Minibinder variants against a DUF2493 domain-containing protein

The target is a DUF2493 domain-containing protein from metagenomes.

Target sequence: MRMRVLICGSRNWKEEDVIPEYRIEEYIKTLPPNAVIVHGAAPGADTVADRVARERGHTVIEFKANWTLYGDAAGPIRNQEMLDIGKPDRVVAFHEDIVNSVGTKDMIARARKAMLPVEMFNG

Starting binder sequence: MSEEEEELVPVPLSAEEAAELFRKPPVESRRDGSGTEPLVRVEGRGFVVYRDDKRITFVLPNGLEIIADRDPEVAEELIEAIDEYLRRRQ

Folding the sequences together gives this model.
């Protein structure tokens, strides 16, 4: 049974913020080689996870929100789809301030409602 | 006034037929030398599928996109999950 890990997190990382990328990379290194990575195709944590996972040979599943069609609702809709369709075994969030986040906080809340394990890495 | 838009023609397949198709290498694109963007459309299950030699894209009726690496086991599981997801929304 292949592990599926949903990775989410901050959208606002800057080029000088090397530590967040390093943390995502170190986390992905702990996964079984055949693990599947699920993410929401957002800037920041999702983009880093996508690059690192592909470089390491993991299968990746991207869920793109449709901002044009749904506006402010696009993120929450996509987050629910990641659970319903992506069917992750756990959710891992990388965010510097989860309490004050919007998208990451929404993803965590949905994961907990679905009774999924949630791991949080904040700075 | 009248203009033609070039669109890929959907192929009406069941989810099971679509999964079988994605387990095999792309026959037409691999053989005819195009290779860059082979597209396979699946109709009749409420979603459309595009495929090239690296990725599979699922487009749901609500306009959302799911893009996966070509992994036969994952593709089959996604098709089944999308079928289930769409059934619940009826």

All structures and outcomes here are computed predictions, not laboratory measurements.

The starting binder serves as the reference, and the first variant is I67→T/D69→T. Both sites lie on a binder strand that pairs with the target through backbone hydrogen bonds. I67 bonds to target E62 and leans against K64, while D69 bonds to target V60, touches T59 and forms a salt bridge with R54. The variant ranks level with the reference, which stays. Both threonines keep the backbone bonds, which may be why losing the K64 contact and the salt bridge has little net effect.

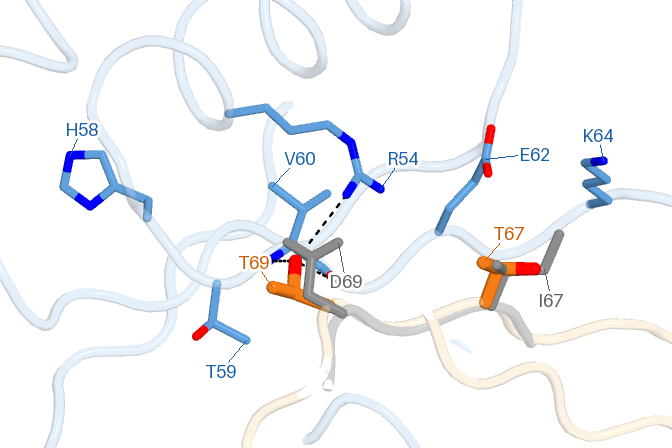
I67→T/D69→T near target R54, T59, V60, E62 and K64, with old side chains in gray, new ones in orange and target residues in blue. Throughout, dashed lines are the polar contacts of just the one model drawn; the text counts only contacts that most of the models share.

Next is R55→K, on another binder strand. The arginine forms a salt bridge with target E62 and sits close to the like charge of target R54. The ranking is essentially unchanged, and the reference stays. Lysine reproduces both the attraction and the unfavorable proximity, so the two positive side chains appear interchangeable here.

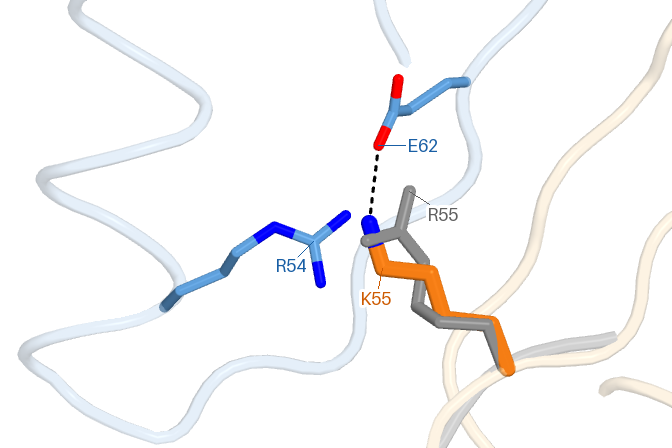
R55→K with target R54 and E62.

N62→I/L64→R changes a binder loop and the nearby end of the pairing strand. N62 hydrogen bonds to target Y70 and E81, and L64 rests among target A65, N66, Y70 and E81. This variant ranks worse and is dropped. R64 gains a salt bridge to E81 and a bond to the backbone of target K64, but I62 only contacts target L69, and binder G63 loses its bond to target N66. The loop's lost hydrogen bonds may outweigh the new charge pair.

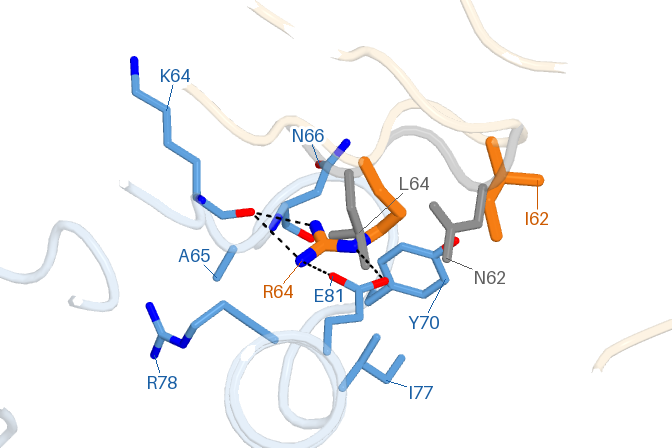
N62→I/L64→R near target K64, A65, N66, Y70 and E81.

In L64→N/V74→I, the same leucine changes together with a binder helix residue that lies against target T59 and I61. The variant ranks better and becomes the reference. N64 hydrogen bonds to target E81 and the backbone of N66, while I74 reaches target R2, V36 and I61. Binder L60 now touches E81 and binder R89 pairs with target D84, although binder G63 and Y85 lose hydrogen bonds. A polar group among polar partners and a fuller hydrophobic contact could both contribute, and this variant cannot separate them.

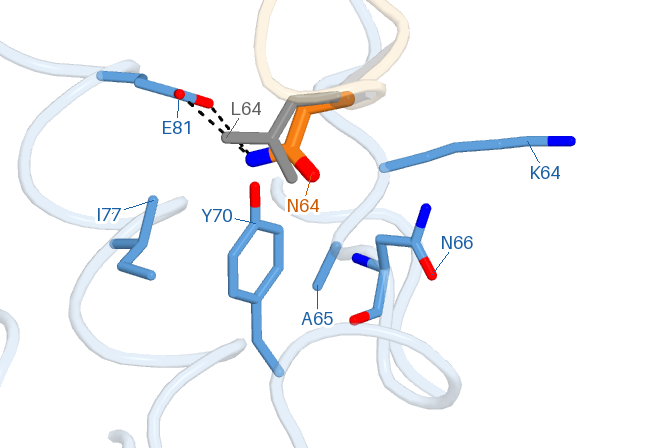
L64→N with target K64, A65, N66, Y70, I77 and E81.

With N64 and I74 carried forward, the next variant is A68→P/E77→A. Binder A68 faces target I61 from the pairing strand, and E77, on the helix, forms a salt bridge with target R4. The pair scores below the reference and is discarded. P68 still meets I61, but A77 hardly reaches R4, and binder I74 loses contact with target R2. The missing salt bridge is one plausible cause, and the poor fit of proline in a strand is another.

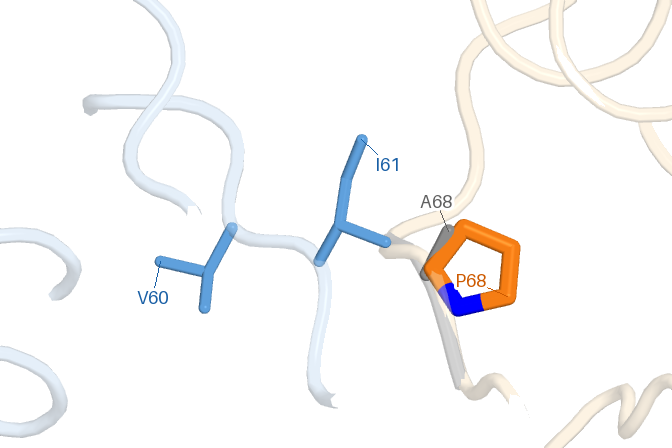
A68→P with target V60 and I61.

A15→K/D69→T combines a binder helix position that has no stable target contact with the aspartate that engages target R54 and V60. It ranks alongside the reference, so neither substitution is kept. K15 also stays clear of the target. T69 gives up the salt bridge, touches target T59 and preserves the hydrogen bonds to V60, again suggesting that the pairing matters more here than the charge.

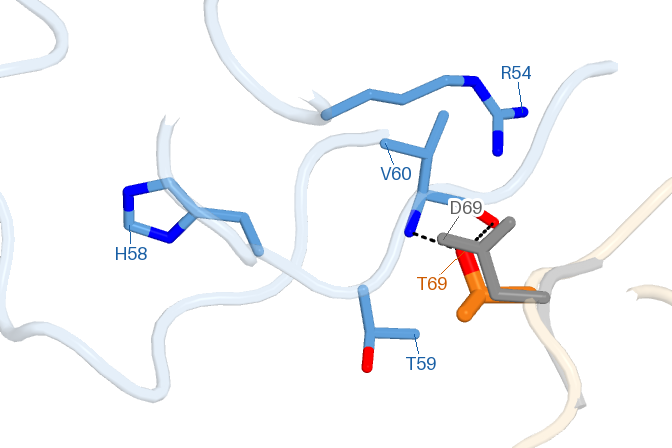
D69→T with target R54, H58, T59 and V60.

I66→T/D69→V alters that aspartate along with a binder strand isoleucine nestled against target F63 and I85. The variant ranks lower and is set aside. T66 retains F63 but loses I85, and V69 touches target T59 with neither the salt bridge nor the bonds to V60. Since the threonine variants at 69 tolerate losing the bridge, the likelier causes are the weakened strand pairing and the smaller, more polar residue on a hydrophobic patch.

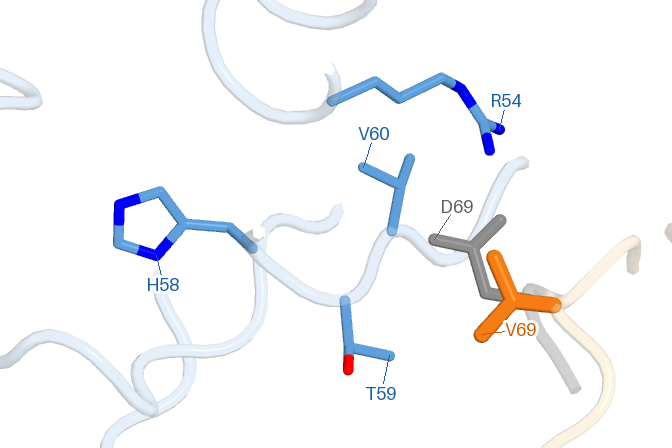
D69→V with target R54, H58, T59 and V60.

The next pair is A68→Y/D71→Q. Binder A68 contacts target I61, and D71, in the loop after the strand, forms a salt bridge with target R2 and a hydrogen bond with T59. This ranks far worse, and the reference stands. Y68 lies against T59 instead of I61, Q71 hydrogen bonds to R2 and T59 without a charge pair, and binder D69 loses its hold on target V60. The bulky ring may pry the strands apart, though the lost charge could also contribute.

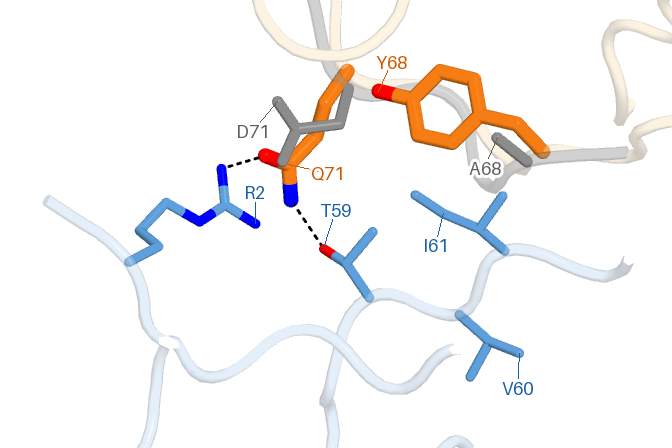
A68→Y/D71→Q with target R2, T59, V60 and I61.

I74→N changes only the binder helix residue that covers target R2, V36 and I61. The variant scores far below the reference and is not kept. N74 touches target T59 and I61 but no longer reaches V36 or R2, and binder L60 loses contact with target E81. Valine has the same partners in the starting design, so polarity is a likely problem: an amide is poorly satisfied against a hydrophobic surface.

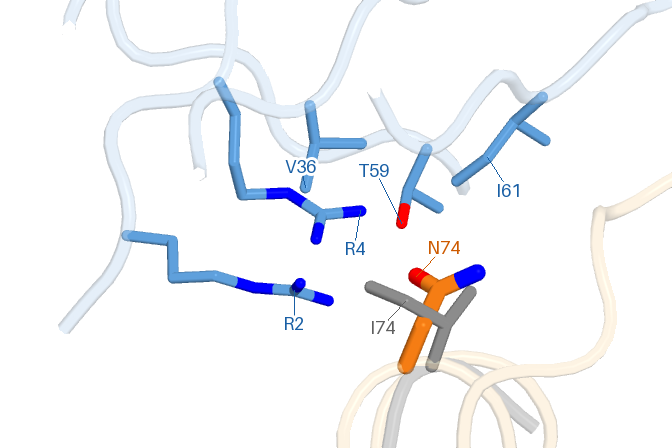
I74→N with target R2, R4, V36, T59 and I61.

N64→D puts a charge on the binder residue that hydrogen bonds to target E81 and the backbone of N66. The ranking holds steady, and N64 stays. Aspartate keeps the bond to N66 and still touches E81, but now as a like charge with no hydrogen bond. That this is tolerated suggests that a short polar side chain reaching the N66 backbone is the main requirement.

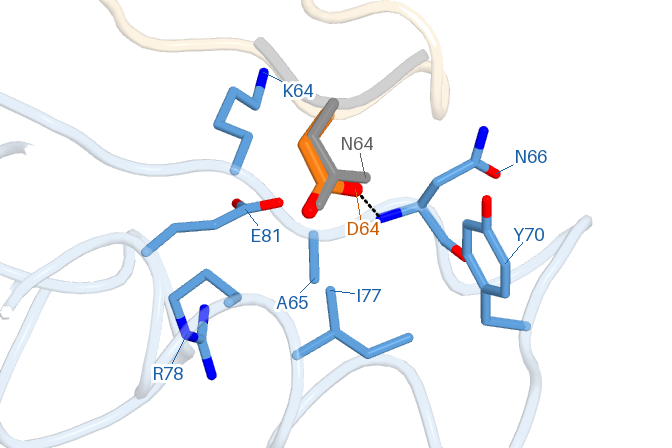
N64→D among target A65, N66, Y70, I77, R78 and E81.

L60→S shortens a binder strand residue that lies against target E81. The substitution is expected to hurt, so leucine stays. S60 hydrogen bonds to E81 and the adjacent binder loop gains contacts, but binder Y85 loses its contacts with target E81 and I85. The leucine's bulk probably supports the packing in this area, a role that a new hydrogen bond does not replace.

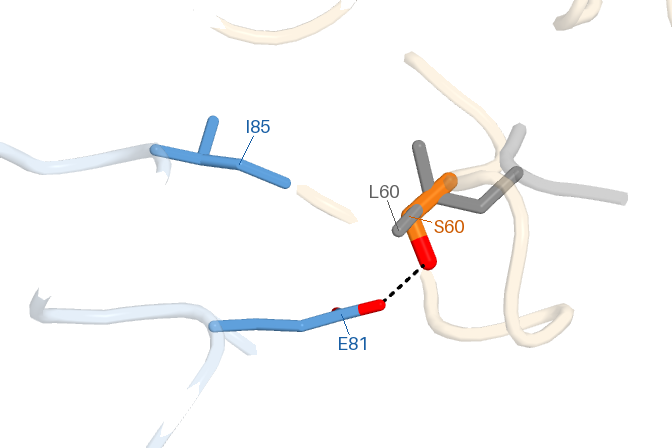
L60→S with target E81 and I85.

N64→I returns to the binder asparagine bonded to target N66 and E81. It ranks lower than the reference and is dropped. I64 touches target I77 and E81 but cannot form side-chain hydrogen bonds, and binder L60 loses its E81 contact, although binder Y85 regains a bond to that glutamate. Taken with the neutral aspartate result, this points to the bond with the N66 backbone as more useful than added hydrophobic contact.

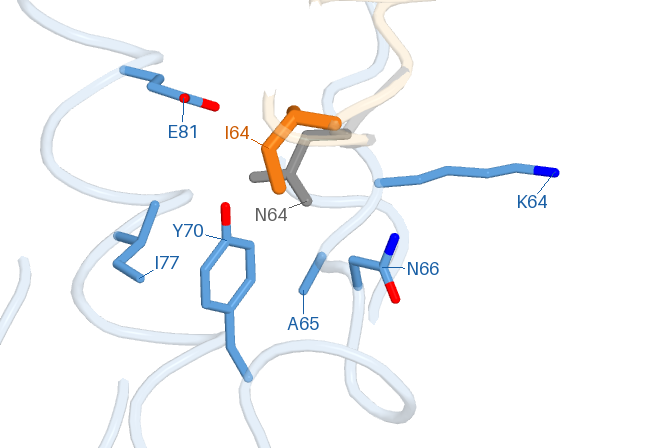
N64→I among target A65, N66, Y70, I77 and E81.

N62→H/D71→E changes the binder loops at both ends of the pairing strand. N62 engages target Y70 and E81, and D71 engages target R2 and T59. The variant ranks worse, leaving the reference in place. H62 keeps Y70 but loses the hydrogen bond to E81. E71 keeps both partners, yet binder E73 and I74 lose their contacts with R2. Either the missing bond or crowding around R2 by the longer glutamate could be responsible.

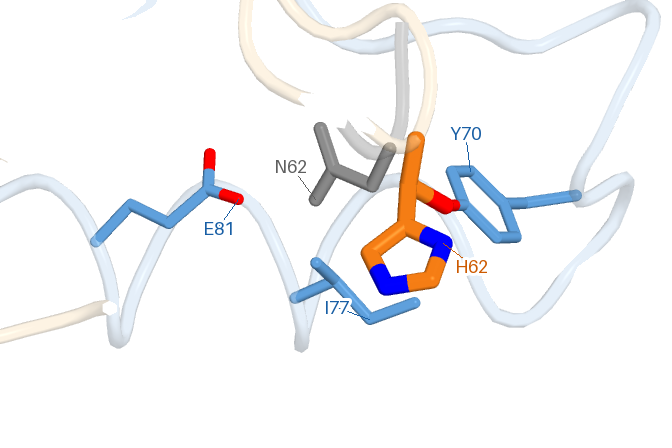
N62→H with target Y70, I77 and E81.

P12→E falls on the binder's first strand, where the proline has no lasting contact with the target. The variant ranks higher and becomes the reference. E12 makes no lasting contact either, so the interface does not explain the gain. An effect on the binder's own fold or overall charge is possible but untested.

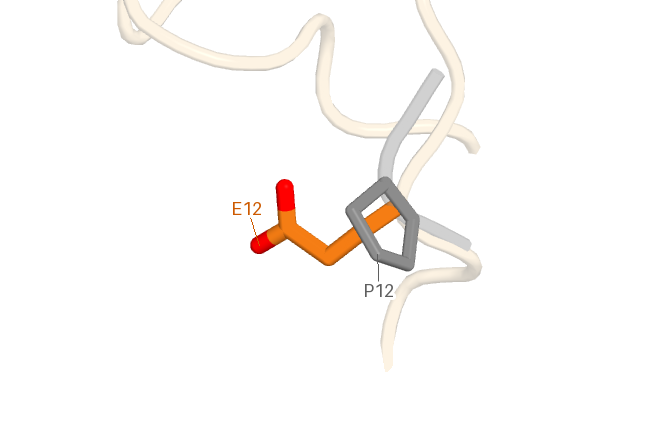
P12→E, with no target residue close enough to be drawn.

With E12 carried forward, A15→K/V27→G changes a helix residue and a loop residue of the binder, neither in steady contact with the target. The pair is expected to hurt and is not adopted. The new residues also lack steady contacts, which leaves no direct explanation. K15 appears earlier in a neutral variant, so added flexibility from glycine is a suspect, though it is not tested alone.

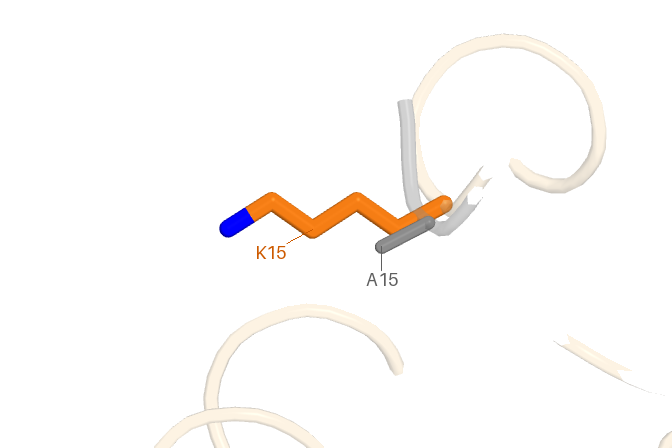
A15→K, with no target residue near enough to show.

D32→A/R55→K joins a binder loop residue that has no regular target partner with the arginine near target E62 and R54. It scores on a par with the reference, which is retained. A32 has no partner either, and this time K55 lacks the salt bridge to E62 while staying near R54. That bridge therefore seems to contribute little.

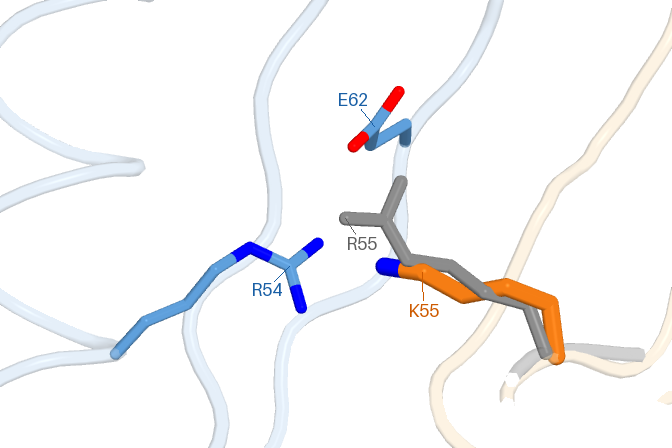
R55→K beside target R54 and E62.

In E65→L/E73→Q, two binder glutamates lose their charge. E65, on the pairing strand, makes a backbone hydrogen bond with target K64, and E73, on the helix, forms a salt bridge with target R2. The ranking shows no clear change, and the reference stays. L65 keeps the backbone bond, while Q73 only grazes R2. Binder D71 still pairs with that arginine, which may make E73 dispensable.

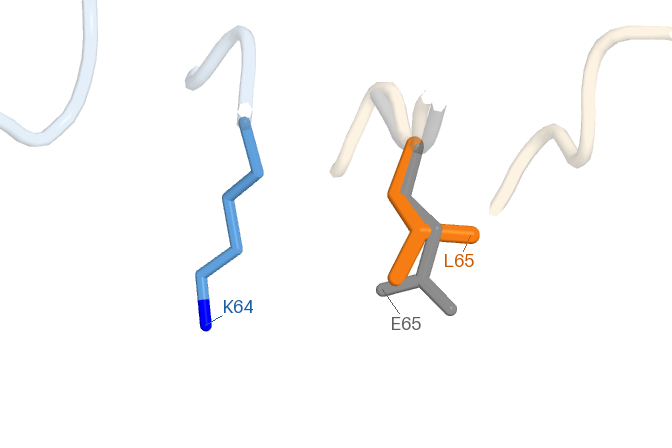
E65→L with target K64.

V48→L/N64→L enlarges a binder strand residue with no stable target contact and restores the original leucine in place of the asparagine bonded to target N66 and E81. The variant ranks far worse and is discarded. L48 remains out of contact. L64 touches target A65, N66, Y70, I77 and E81 without the asparagine's hydrogen bonds, and binder L60 loses its E81 contact. This fits the isoleucine result at 64, but L48 may add to the drop by straining the binder's fold.

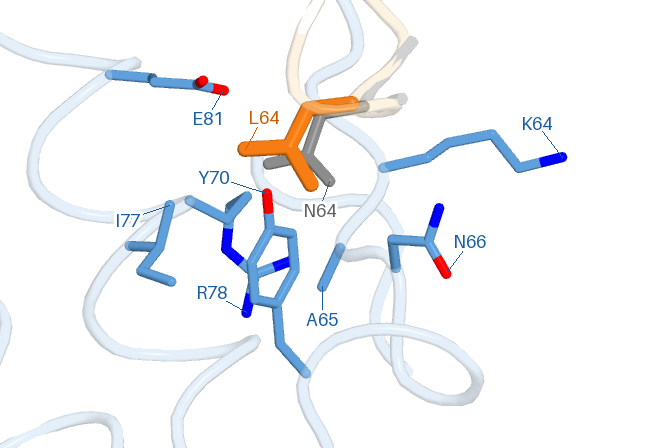
N64→L among target A65, N66, Y70, I77 and E81.

The best design overall carries P12→E/L64→N/V74→I. It ranks better than the start, and its interface is predicted with confidence.

Final binder sequence: MSEEEEELVPVELSAEEAAELFRKPPVESRRDGSGTEPLVRVEGRGFVVYRDDKRITFVLPNGNEIIADRDPEIAEELIEAIDEYLRRRQ

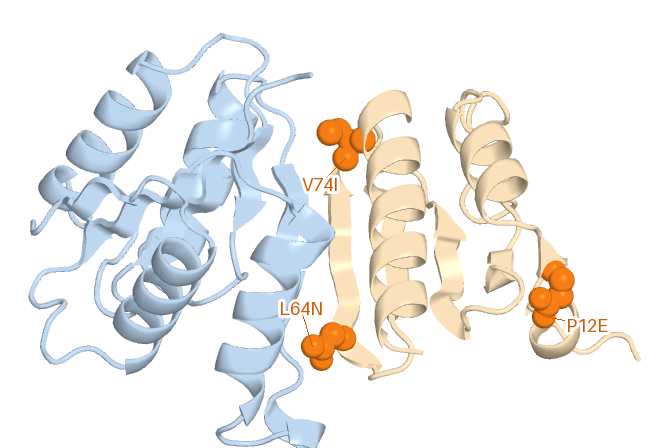
The final complex, with the target in pale blue, the binder in pale orange and the side chains that differ from the start as orange spheres.

The predictions favor a binder that pairs a strand with this target and lays a helix beside it. Binder positions 65, 67 and 69 make the backbone bonds to target K64, E62 and V60, and their side chains can vary in designs that preserve the pairing. Between them, the favored residues are a hydrophobic I66 against target F63 and I85 and a small A68 against I61. Variants with threonine at 66, or proline or tyrosine at 68, rank lower, though each has a second substitution.

The clearest preferences are for a hydrophobic residue at binder 74, over target V36 and I61, a bulky leucine at 60, beside target E81, and a short polar residue at 64 that bonds to the backbone of target N66. Asparagine at 74, serine at 60 and hydrophobic residues at 64 are best avoided. Binder L78, A81, I82 and Y85 complete the helix's contact with target I61 and I85, but are never varied.

Around this core, the predictions tentatively favor keeping binder N62 for target Y70 and E81, D71 for R2 and E77 for R4, each changed only in paired substitutions. The salt bridges from binder 55, 69 and 73 appear expendable, and a new charge pair or hydrogen bond is not expected to compensate for disturbed packing or strand pairing.